# Side-chain swaps in a minibinder against an anticodon-binding domain-containing protein

The target is an anticodon-binding domain-containing protein from Bacteroidota, and the sequence used may be a single domain of it. The binding site spans helices, strands and loops, and combines a group of isoleucines with charged and polar residues.

Target sequence: MARPAHDRGLEQPGRGDQGTGLWLSPDQVAILPISEKYADYADDLFFELQEQDIRGFVDHRDEKIGRKIRDAEVTKIPYMLIVGEKEAAEGRVSVRKKGEGDMGSMTISEFSEYFASEIKKNLSGF

Starting design, an 83-residue minibinder: QNFYYKKKVKKMIEENRELYGELFDEYEEEFMYALTLAEYLQELEEAGLGSDENEDYKILKDDLEDAIKEVEEIAKEMKRLAQ

Backbone model:
Amino acid sequence: MARPAHDRGLEQPGRGDQGTGLWLSPDQVAILPISEKYADYADDLFFELQEQDIRGFVDHRDEKIGRKIRDAEVTKIPYMLIVGEKEAAEGRVSVRKKGEGDMGSMTISEFSEYFASEIKKNLSGF
Amino acid sequence: QNFYYKKKVKKMIEENRELYGELFDEYEEEFMYALTLAEYLQELEEAGLGSDENEDYKILKDDLEDAIKEVEEIAKEMKRLAQ
């Protein structure tokens, strides 16, 4: 069943998702390998996210990268981590934040620190 | 006769309004997807990896071309329904 429960109430771009609701998202981060060649690297990244209590998944589907990106966009996932040859070779991820776009390349440790900072900001707004 | 005409016109307006709204959502989604592709391709180009010899670049460039075509088709359909 396509996109059954995820983000039906959050489908408008740029609304509310930009700095609020991060801790409320069931999947906070989607790791999108450009091809199967990067699947092992993507799994390593996933383990790192899990150790930091960051909810996410790796899109392991046998699909074109364009489909993976499109699905993450329409399900309103707060962060996409795109990984291709450049990222795997450098030990990095290309980070894209919903509503704000490209955040550049960084390590998973740098992303995790950034993410923890964002969670604190959202919680302090209670 | 006159109420038949009014009923047909009202139904046509409602159908266009409903369809147009769904097409606009599709337009925004496809546009944002195309933007994501374009931004990553720009990252590859800035890193000196923007050539068809780079398999990732070639794949994403093909996907972007398809996304742009889709955006244009949705826009054309919306214009058709607005006439």
């Amino acid at each position: 069943m396509a996109r059954p429960a995820h983000d039906r109430g959050l489908e408008q771009p740029g609304r509310g998702d930009q700095g609020t609701g991060l801790w409320l998202s069931p999947d906070q981060v989607a790791i999108l390998p450009i091809s199967e060649k990067y699947a092992d690297y993507a799994d390593d990244l996933f383990f790192e996210l899990q150790e930091q209590d960051i909810r996410g998944f790796v899109d392991h589907r046998d699909e074109k990268i364009g489909r993976k990106i499109r699905d993450a966009e329409v399900t309103k996932i707060p962060y996409m981590l795109i990984v291709g040859e450049k990222e795997a070779a450098e030990g990095r991820v290309s980070v894209r934040k919903k509503g704000e776009g490209d955040m550049g390349s960084m390590t998973i440790s740098e992303f995790s620190e950034y993410f923890a900072s964002e969670i604190k900001k959202n919680l302090s707004g209670f | 006769q006159n109420f038949y005409y009014k009923k047909k016109v009202k139904k046509m307006i409602e159908e266009n309004r409903e369809l147009y709204g769904e097409l606009f959502d599709e337009y925004e989604e496809e546009f944002m997807y195309a933007l994501t592709l374009a931004e990553y391709l720009q990252e590859l180009e800035e890193a000196g990896l923007g050539s068809d010899e780079n398999e990732d670049y070639k794949i994403l460039k093909d996907d972007l071309e398809d996304a742009i075509k889709e955006v244009e088709e949705i826009a054309k359909e919306m214009k058709r329904l607005a006439q």

The binder meets the site mainly through its second and third helices. Helix 2 runs across target Ile69, Arg70, Ile82, Glu87 and Arg96, while helix 3 reaches target Ile34, Tyr38 and Ile65. All structures and binding outcomes here are computed, and none comes from an experiment. Each round makes one swap in the template, meaning the best design so far, and is compared with it.

1. Swapping binder Tyr40 to Lys reduces predicted binding. The tyrosine, in helix 2, rests against target Ile34, Ile82, Glu87 and Ser94 and hydrogen-bonds to Glu87. The lysine variant cannot be placed reliably on the target, so its contacts are unknown. Lysine could in principle pair with Glu87, but a thin, charged chain is probably a poor substitute for a ring that covers isoleucines. Tyr40 stays.

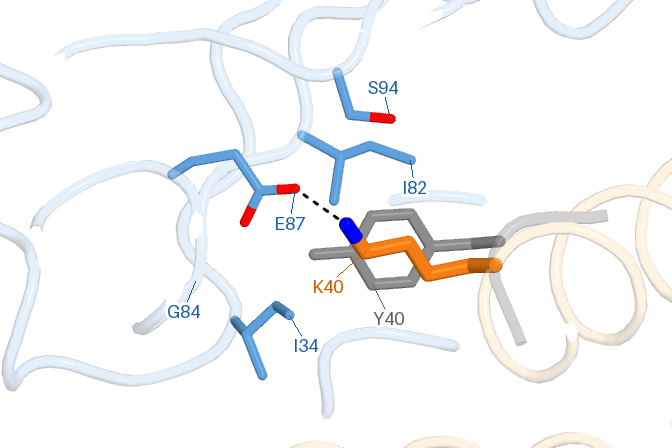
Binder Tyr40 to Lys, with the old side chain in gray, the new one in orange, and target Ile34, Ile82, Glu87 and Ser94 in blue. Throughout, dashed lines are the polar contacts of just the one model drawn; the text follows the consensus of the predictions, so the two can differ.

2. With binder Glu55 to Trp, in helix 3, predicted affinity falls. The glutamate only grazes target Lys37, and the variant has no dependable bound model. So light a contact explains little, although a bulky aromatic group may suit this edge position less well than an acid near a lysine. The template keeps Glu55.

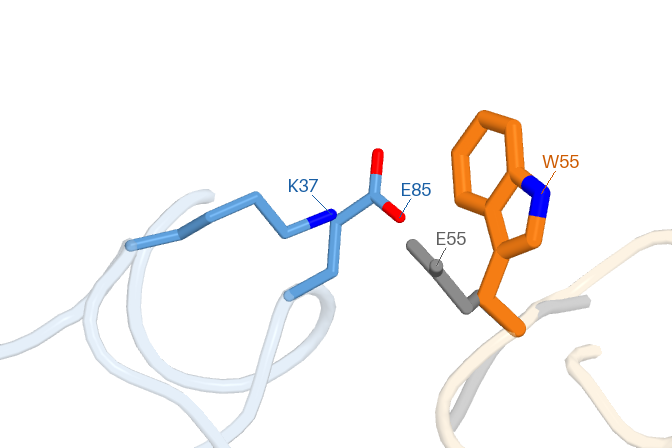
Binder Glu55 to Trp near target Lys37 and Glu85, with the variant overlaid on the template's pose.

3. Binder Glu29 to Pro, in helix 2, is predicted to bind much more tightly. Where the glutamate hardly reaches target Val74, the proline sits against both Glu73 and Val74. Elsewhere, binder Tyr33 loses its hydrogen bond to the backbone of target Gly66. Proline often destabilizes a helix, but here its compact nonpolar ring appears to fit the target surface, and removing a negative charge near Glu73 may also contribute. This variant becomes the template.

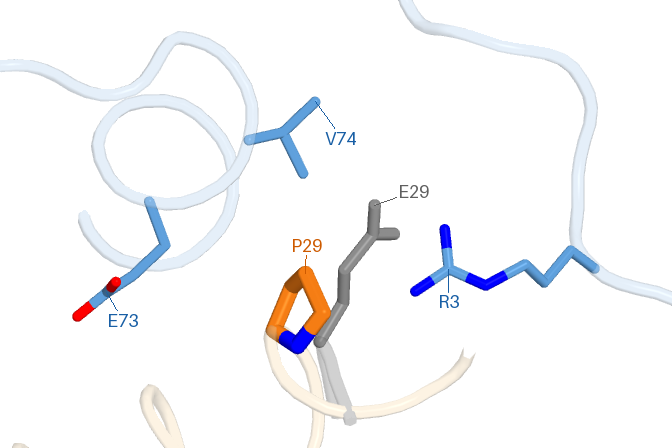
Binder Glu29 to Pro, shown with target Arg3, Glu73 and Val74.

4. Changing binder Leu60 to Trp makes predicted affinity fall sharply. The leucine, in helix 3, touches target Ile65. The tryptophan reaches Ile34 and Ile69 as well, and binder Met32 gains a contact with target Gly99. These added contacts do not account for the loss. One possibility is that the large ring fits between the two proteins only with strain. Leu60 is retained.

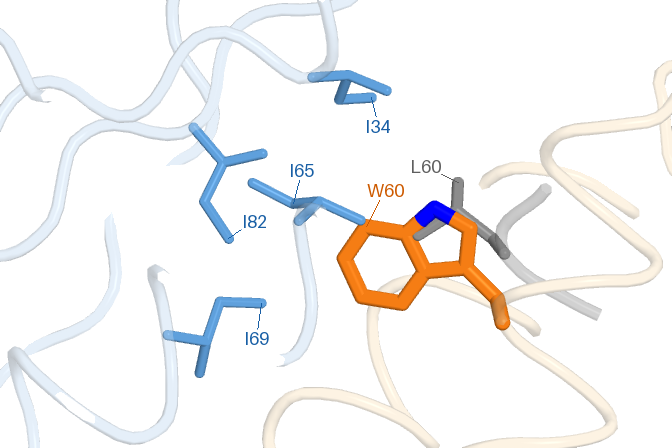
Binder Leu60 to Trp among target Ile34, Ile65, Ile69 and Ile82.

5. The swap of binder Thr36 to Gln, in helix 2, is expected to hurt binding. Both residues lie against target Ile69 and Arg96. The glutamine adds a hydrogen bond to target Glu73, and binder Asp63 gains packing and a salt bridge with target Lys64. The cost of confining a longer, more flexible polar chain in the middle of the interface may outweigh these gains. Thr36 remains.

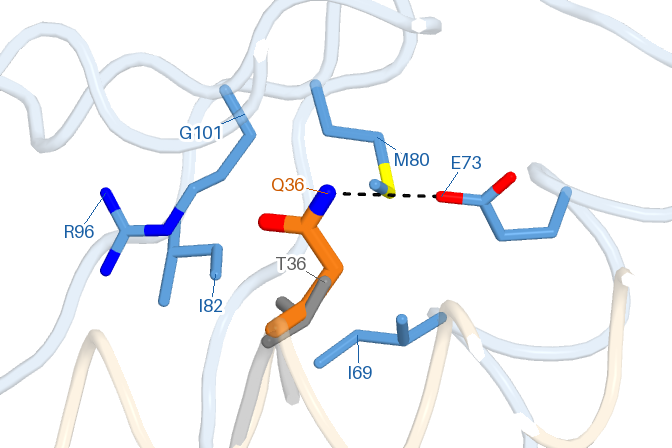
Binder Thr36 to Gln, shown with target Ile69, Glu73, Met80, Ile82 and Arg96.

6. Binder Pro29 to Tyr greatly reduces predicted binding. The proline fits against target Glu73 and Val74, whereas no trustworthy bound arrangement emerges for the tyrosine variant. A large aromatic side chain may be too much for a spot that accommodates a small ring. The template keeps Pro29.

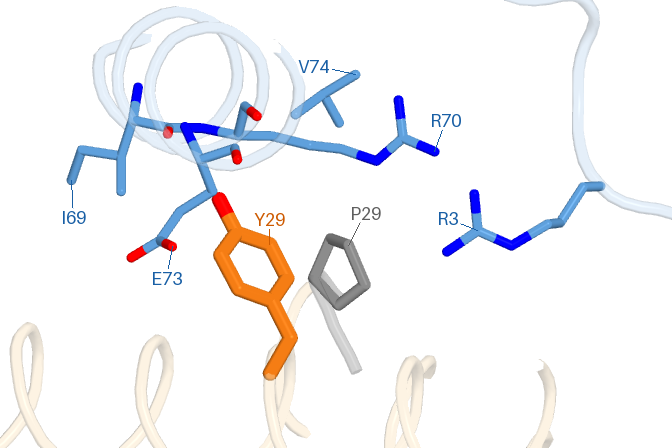
Binder Pro29 to Tyr near target Arg70, Glu73 and Val74, with the variant superimposed on the template's pose.

7. Predicted binding is essentially unchanged by binder Glu30 to Asp. In helix 2, the glutamate both lies along target Arg70 and forms a salt bridge with it. The shorter aspartate keeps the salt bridge and gives up the packing, which suggests that this packing adds little. Glu30 is carried forward.

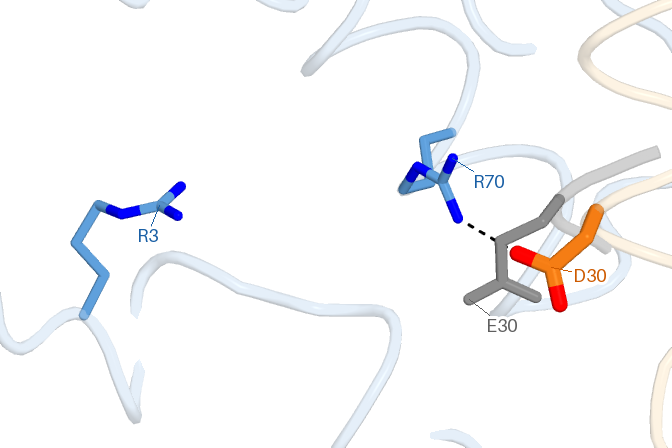
Binder Glu30 to Asp, shown with target Arg3 and Arg70.

8. Swapping binder Glu43 to His leaves predicted affinity about level. The glutamate, in helix 2, has mixed surroundings: it forms a salt bridge with target Lys86 and a hydrogen bond with Ser94, but lies close to the like charges of Glu87 and Asp102. The histidine instead touches Asp102 and hydrogen-bonds to it. Binder Ala47 and Asp63 gain contacts with target Lys86 and Lys64, respectively, while binder Glu39 loses one with Asp102. Gains and losses seem to cancel, and the template stands.

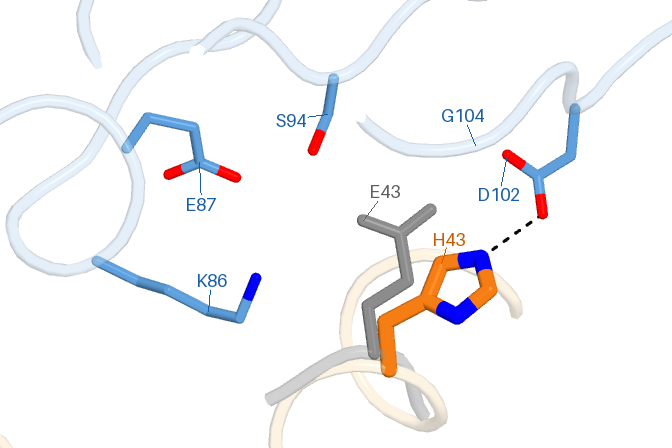
Binder Glu43 to His, shown with target Lys86, Glu87, Ser94 and Asp102.

9. Binder Glu77 to Met makes no appreciable difference to predicted binding. The position lies late in helix 3, and neither side chain holds a lasting contact with the target, which is the likely reason that the change in charge goes unfelt. The swap is not kept.

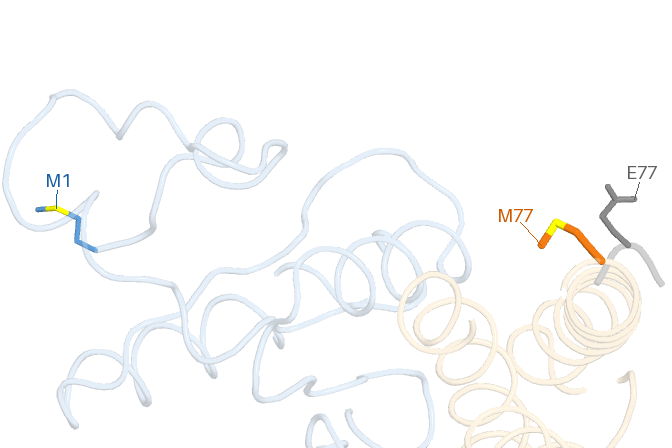
Binder Glu77 to Met, shown with target Met1.

10. With binder Asp66 to Val, also in helix 3, predicted affinity stays about the same. Neither residue engages the target consistently in this comparison, so the added nonpolar surface apparently has nothing to cover. Asp66 remains in the template.

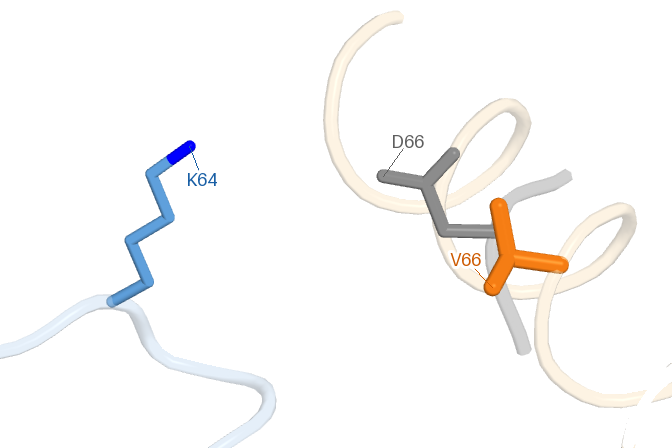
Binder Asp66 to Val, shown with target Lys64.

11. Changing binder Glu43 to Asn improves predicted binding. The asparagine gives up the salt bridge with target Lys86 and the hydrogen bond to Ser94, but ends the repulsion from Glu87 and Asp102 and hydrogen-bonds to Asp102. Binder Ala47 now meets target Lys86, binder Asp63 settles against target Lys64 and Gly66, and binder Glu39 loses its contact with Asp102. Charge relief cannot be the whole explanation, because histidine offers it too without a net gain. The smaller amide may make the hydrogen bond with an easier fit. Asn43 joins Pro29 in the template.

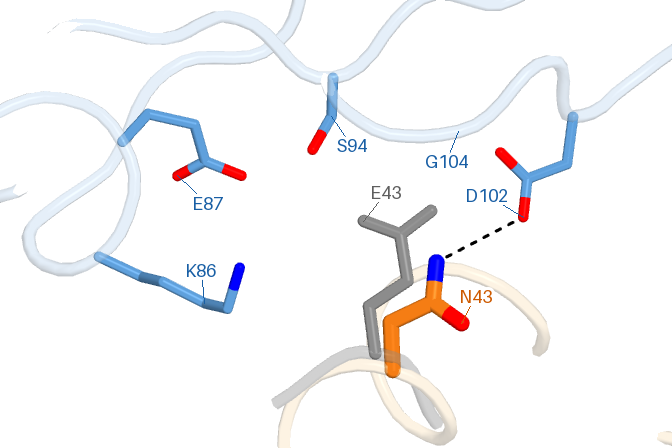
Binder Glu43 to Asn, shown with target Lys86, Glu87, Ser94 and Asp102.

12. Binder Leu60 to Lys is predicted to bind far more weakly. The leucine makes a nonpolar contact with target Ile65, and the lysine variant yields no reliable complex to inspect. Burying a charge beside an isoleucine would probably be costly. Taken with the tryptophan result, this suggests that position 60 needs both nonpolar character and moderate size. Leu60 stays.

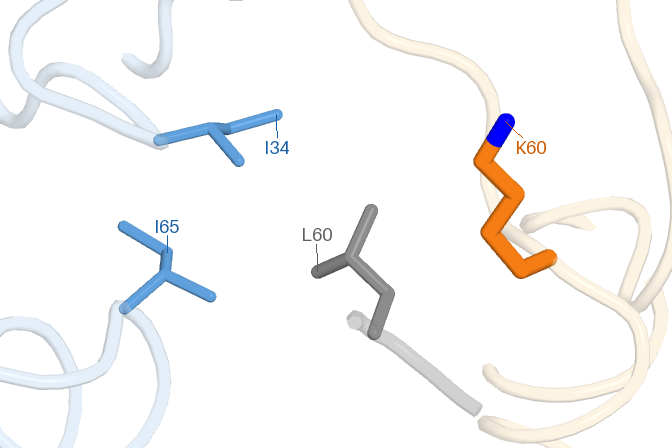
Binder Leu60 to Lys near target Ile34 and Ile65, with the variant overlaid on the template's pose.

13. Binder Thr36 to Gln, now made in the template carrying Asn43, causes a large fall in predicted affinity. Here the threonine already hydrogen-bonds to target Glu73 and Arg96 while touching Ile69 and Arg96. The glutamine keeps all of this and also reaches target Met80, but binder Met32 parts from target Glu73 and binder Asp63 loses its packing with target Gly66. The longer chain may push neighboring parts of the interface apart. It is disfavored in both backgrounds, and Thr36 is retained.

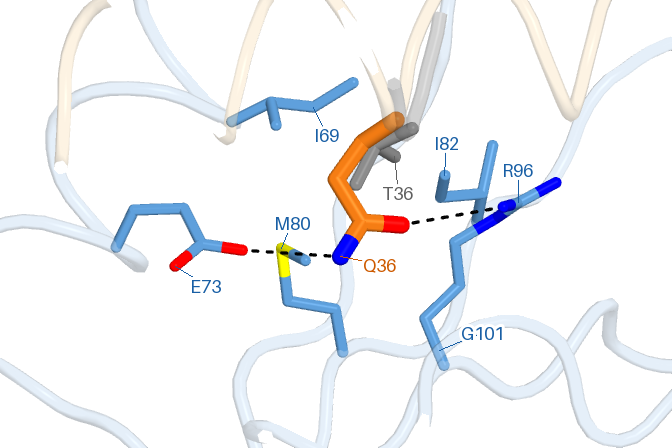
Binder Thr36 to Gln, drawn with target Ile69, Glu73, Met80, Arg96 and Gly101.

14. On swapping binder Tyr33 to Met, in helix 2, predicted affinity rises sharply. The tyrosine lies against target Gly66, Ile69 and Arg70, and the methionine against only Gly66 and Arg70. Binder Asp63 also loses its packing with Gly66, and binder Glu70 loses a salt bridge with target Arg70. The contacts therefore do not explain the gain. A flexible, unbranched chain may simply follow the target helix more comfortably than a rigid ring. Met33 enters the template.

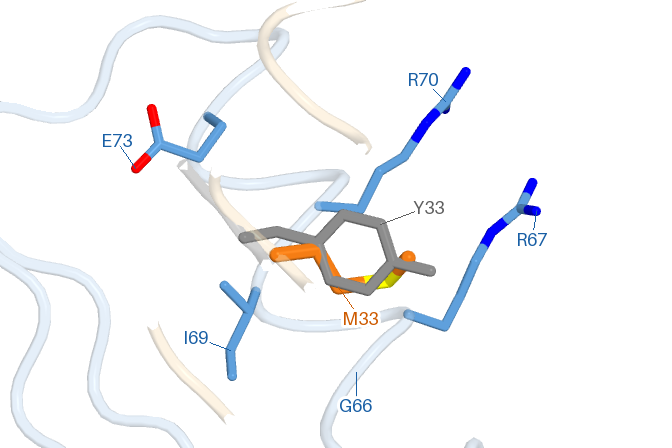
Binder Tyr33 to Met, shown with target Gly66, Arg67, Ile69, Arg70 and Glu73.

15. Binder Tyr40 to Phe leaves predicted binding much as it is. The phenylalanine covers the same target residues, Ile34, Ile82, Glu87 and Ser94, but has no hydroxyl to hydrogen-bond with Glu87. Read alongside the lysine swap in round 1, this points to the ring as the useful part of the side chain. The template keeps Tyr40.

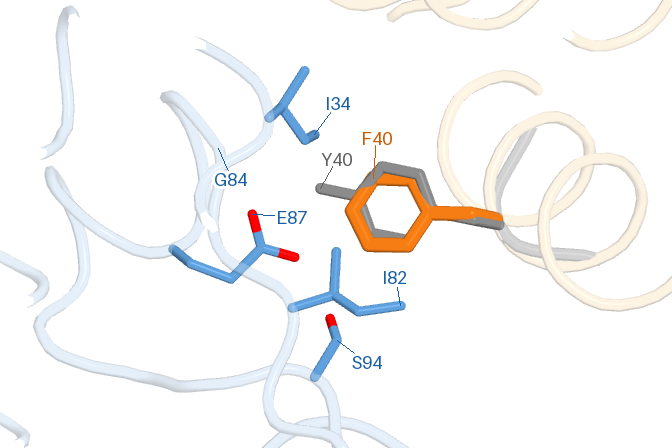
Binder Tyr40 to Phe, shown with target Ile34, Ile82, Glu87 and Ser94.

16. The swap of binder Asp56 to Leu is expected to hurt binding severely. The aspartate, in helix 3, touches target Ile34 and Tyr38 and hydrogen-bonds to Tyr38 and the backbone of Glu85. The leucine side chain can make neither bond, and it meets target Ile82 as the binder shifts position. Binder Tyr40 picks up target Ile69 and Arg96, and binder Glu55 bonds to the Glu85 backbone. However, binder Pro29 leaves target Glu73 and Val74, and binder Glu30 no longer lies along target Arg70. The aspartate's hydrogen bonds appear to keep the whole binder aligned, and Asp56 stays.

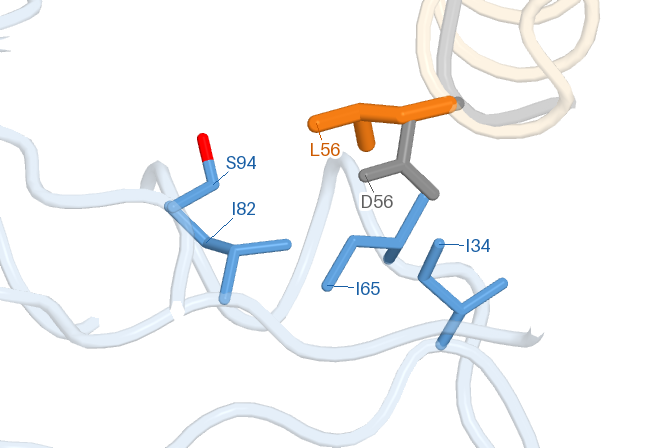
Binder Asp56 to Leu near target Ile34, Ile65, Ile82 and Ser94, with the template overlaid on the variant's pose.

17. With binder Pro29 to Met, predicted binding is strongly reduced. The methionine keeps contact with target Val74 but not Glu73. Binder Glu30 and Met32 lose their packing with target Arg70 and Glu73, respectively, although binder Met33 gains target Ile69. Since glutamate, tyrosine and methionine all trail proline, its compact shape or its effect on the backbone probably matters more than nonpolar character alone. Pro29 is kept.

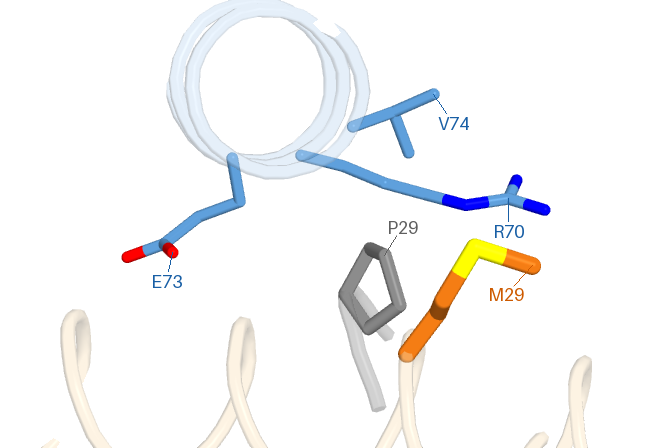
Binder Pro29 to Met, shown with target Arg70, Glu73 and Val74.

18. Predicted affinity holds roughly steady with binder Met33 to Arg. The arginine rests on target Gly66 and Arg70 as the methionine does. Binder Glu30 loses its packing with Arg70, and binder Asp63 loses a hydrogen bond to the backbone of target Ile65. Tolerance of a positive charge beside Arg70 suggests that a slender, flexible shape counts for more than charge at this position. Met33 remains.

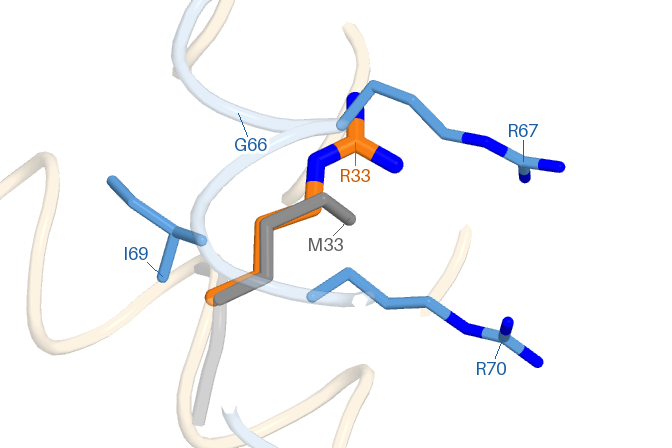
Binder Met33 to Arg, shown with target Gly66, Arg67, Ile69 and Arg70.

The best design overall is the template from round 14, which carries Glu29 to Pro, Tyr33 to Met and Glu43 to Asn. It is predicted to bind far more tightly than the starting design, and its interface is modelled with confidence.

Final design: QNFYYKKKVKKMIEENRELYGELFDEYEPEFMMALTLAEYLQNLEEAGLGSDENEDYKILKDDLEDAIKEVEEIAKEMKRLAQ

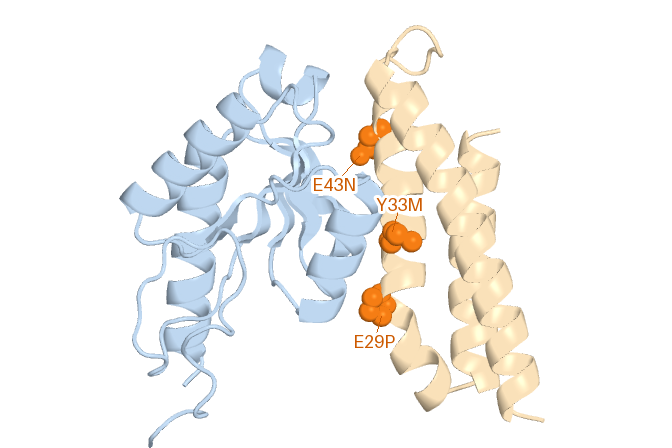
The whole final complex, with the target in pale blue, the binder in pale orange, and the side chains that differ from the start as orange spheres.

Against this target, the predictions favor a binder that covers the isoleucines with closely sized side chains. Binder position 40 calls for an aromatic ring, Tyr or Phe, over target Ile34 and Ile82. Position 60 suits a medium nonpolar residue such as leucine against target Ile65, and position 36 a short one such as threonine against target Ile69 and Arg96. Along the target helix, the preferred choices are proline at binder position 29, facing Glu73 and Val74, and a flexible chain, Met or Arg, at position 33, facing Gly66 and Arg70.

Around this center, the models favor specific polar partners: binder Asp56 for target Tyr38 and the Glu85 backbone, and a small neutral amide at binder position 43 for target Asp102. Either acid serves at binder position 30 opposite target Arg70. The final model also pairs binder Glu39 with target Arg96 and binder Asp63 with the backbone of target Ile65 and Gly66, though no swap tests these directly.

The predictions argue against lysine at binder positions 40 and 60, larger side chains at 29, 36 and 60, tryptophan at 55, and a nonpolar replacement for Asp56. Extra contacts alone are a poor guide at this site, where the fit of a side chain appears to matter more for predicted binding than how much of the target it touches.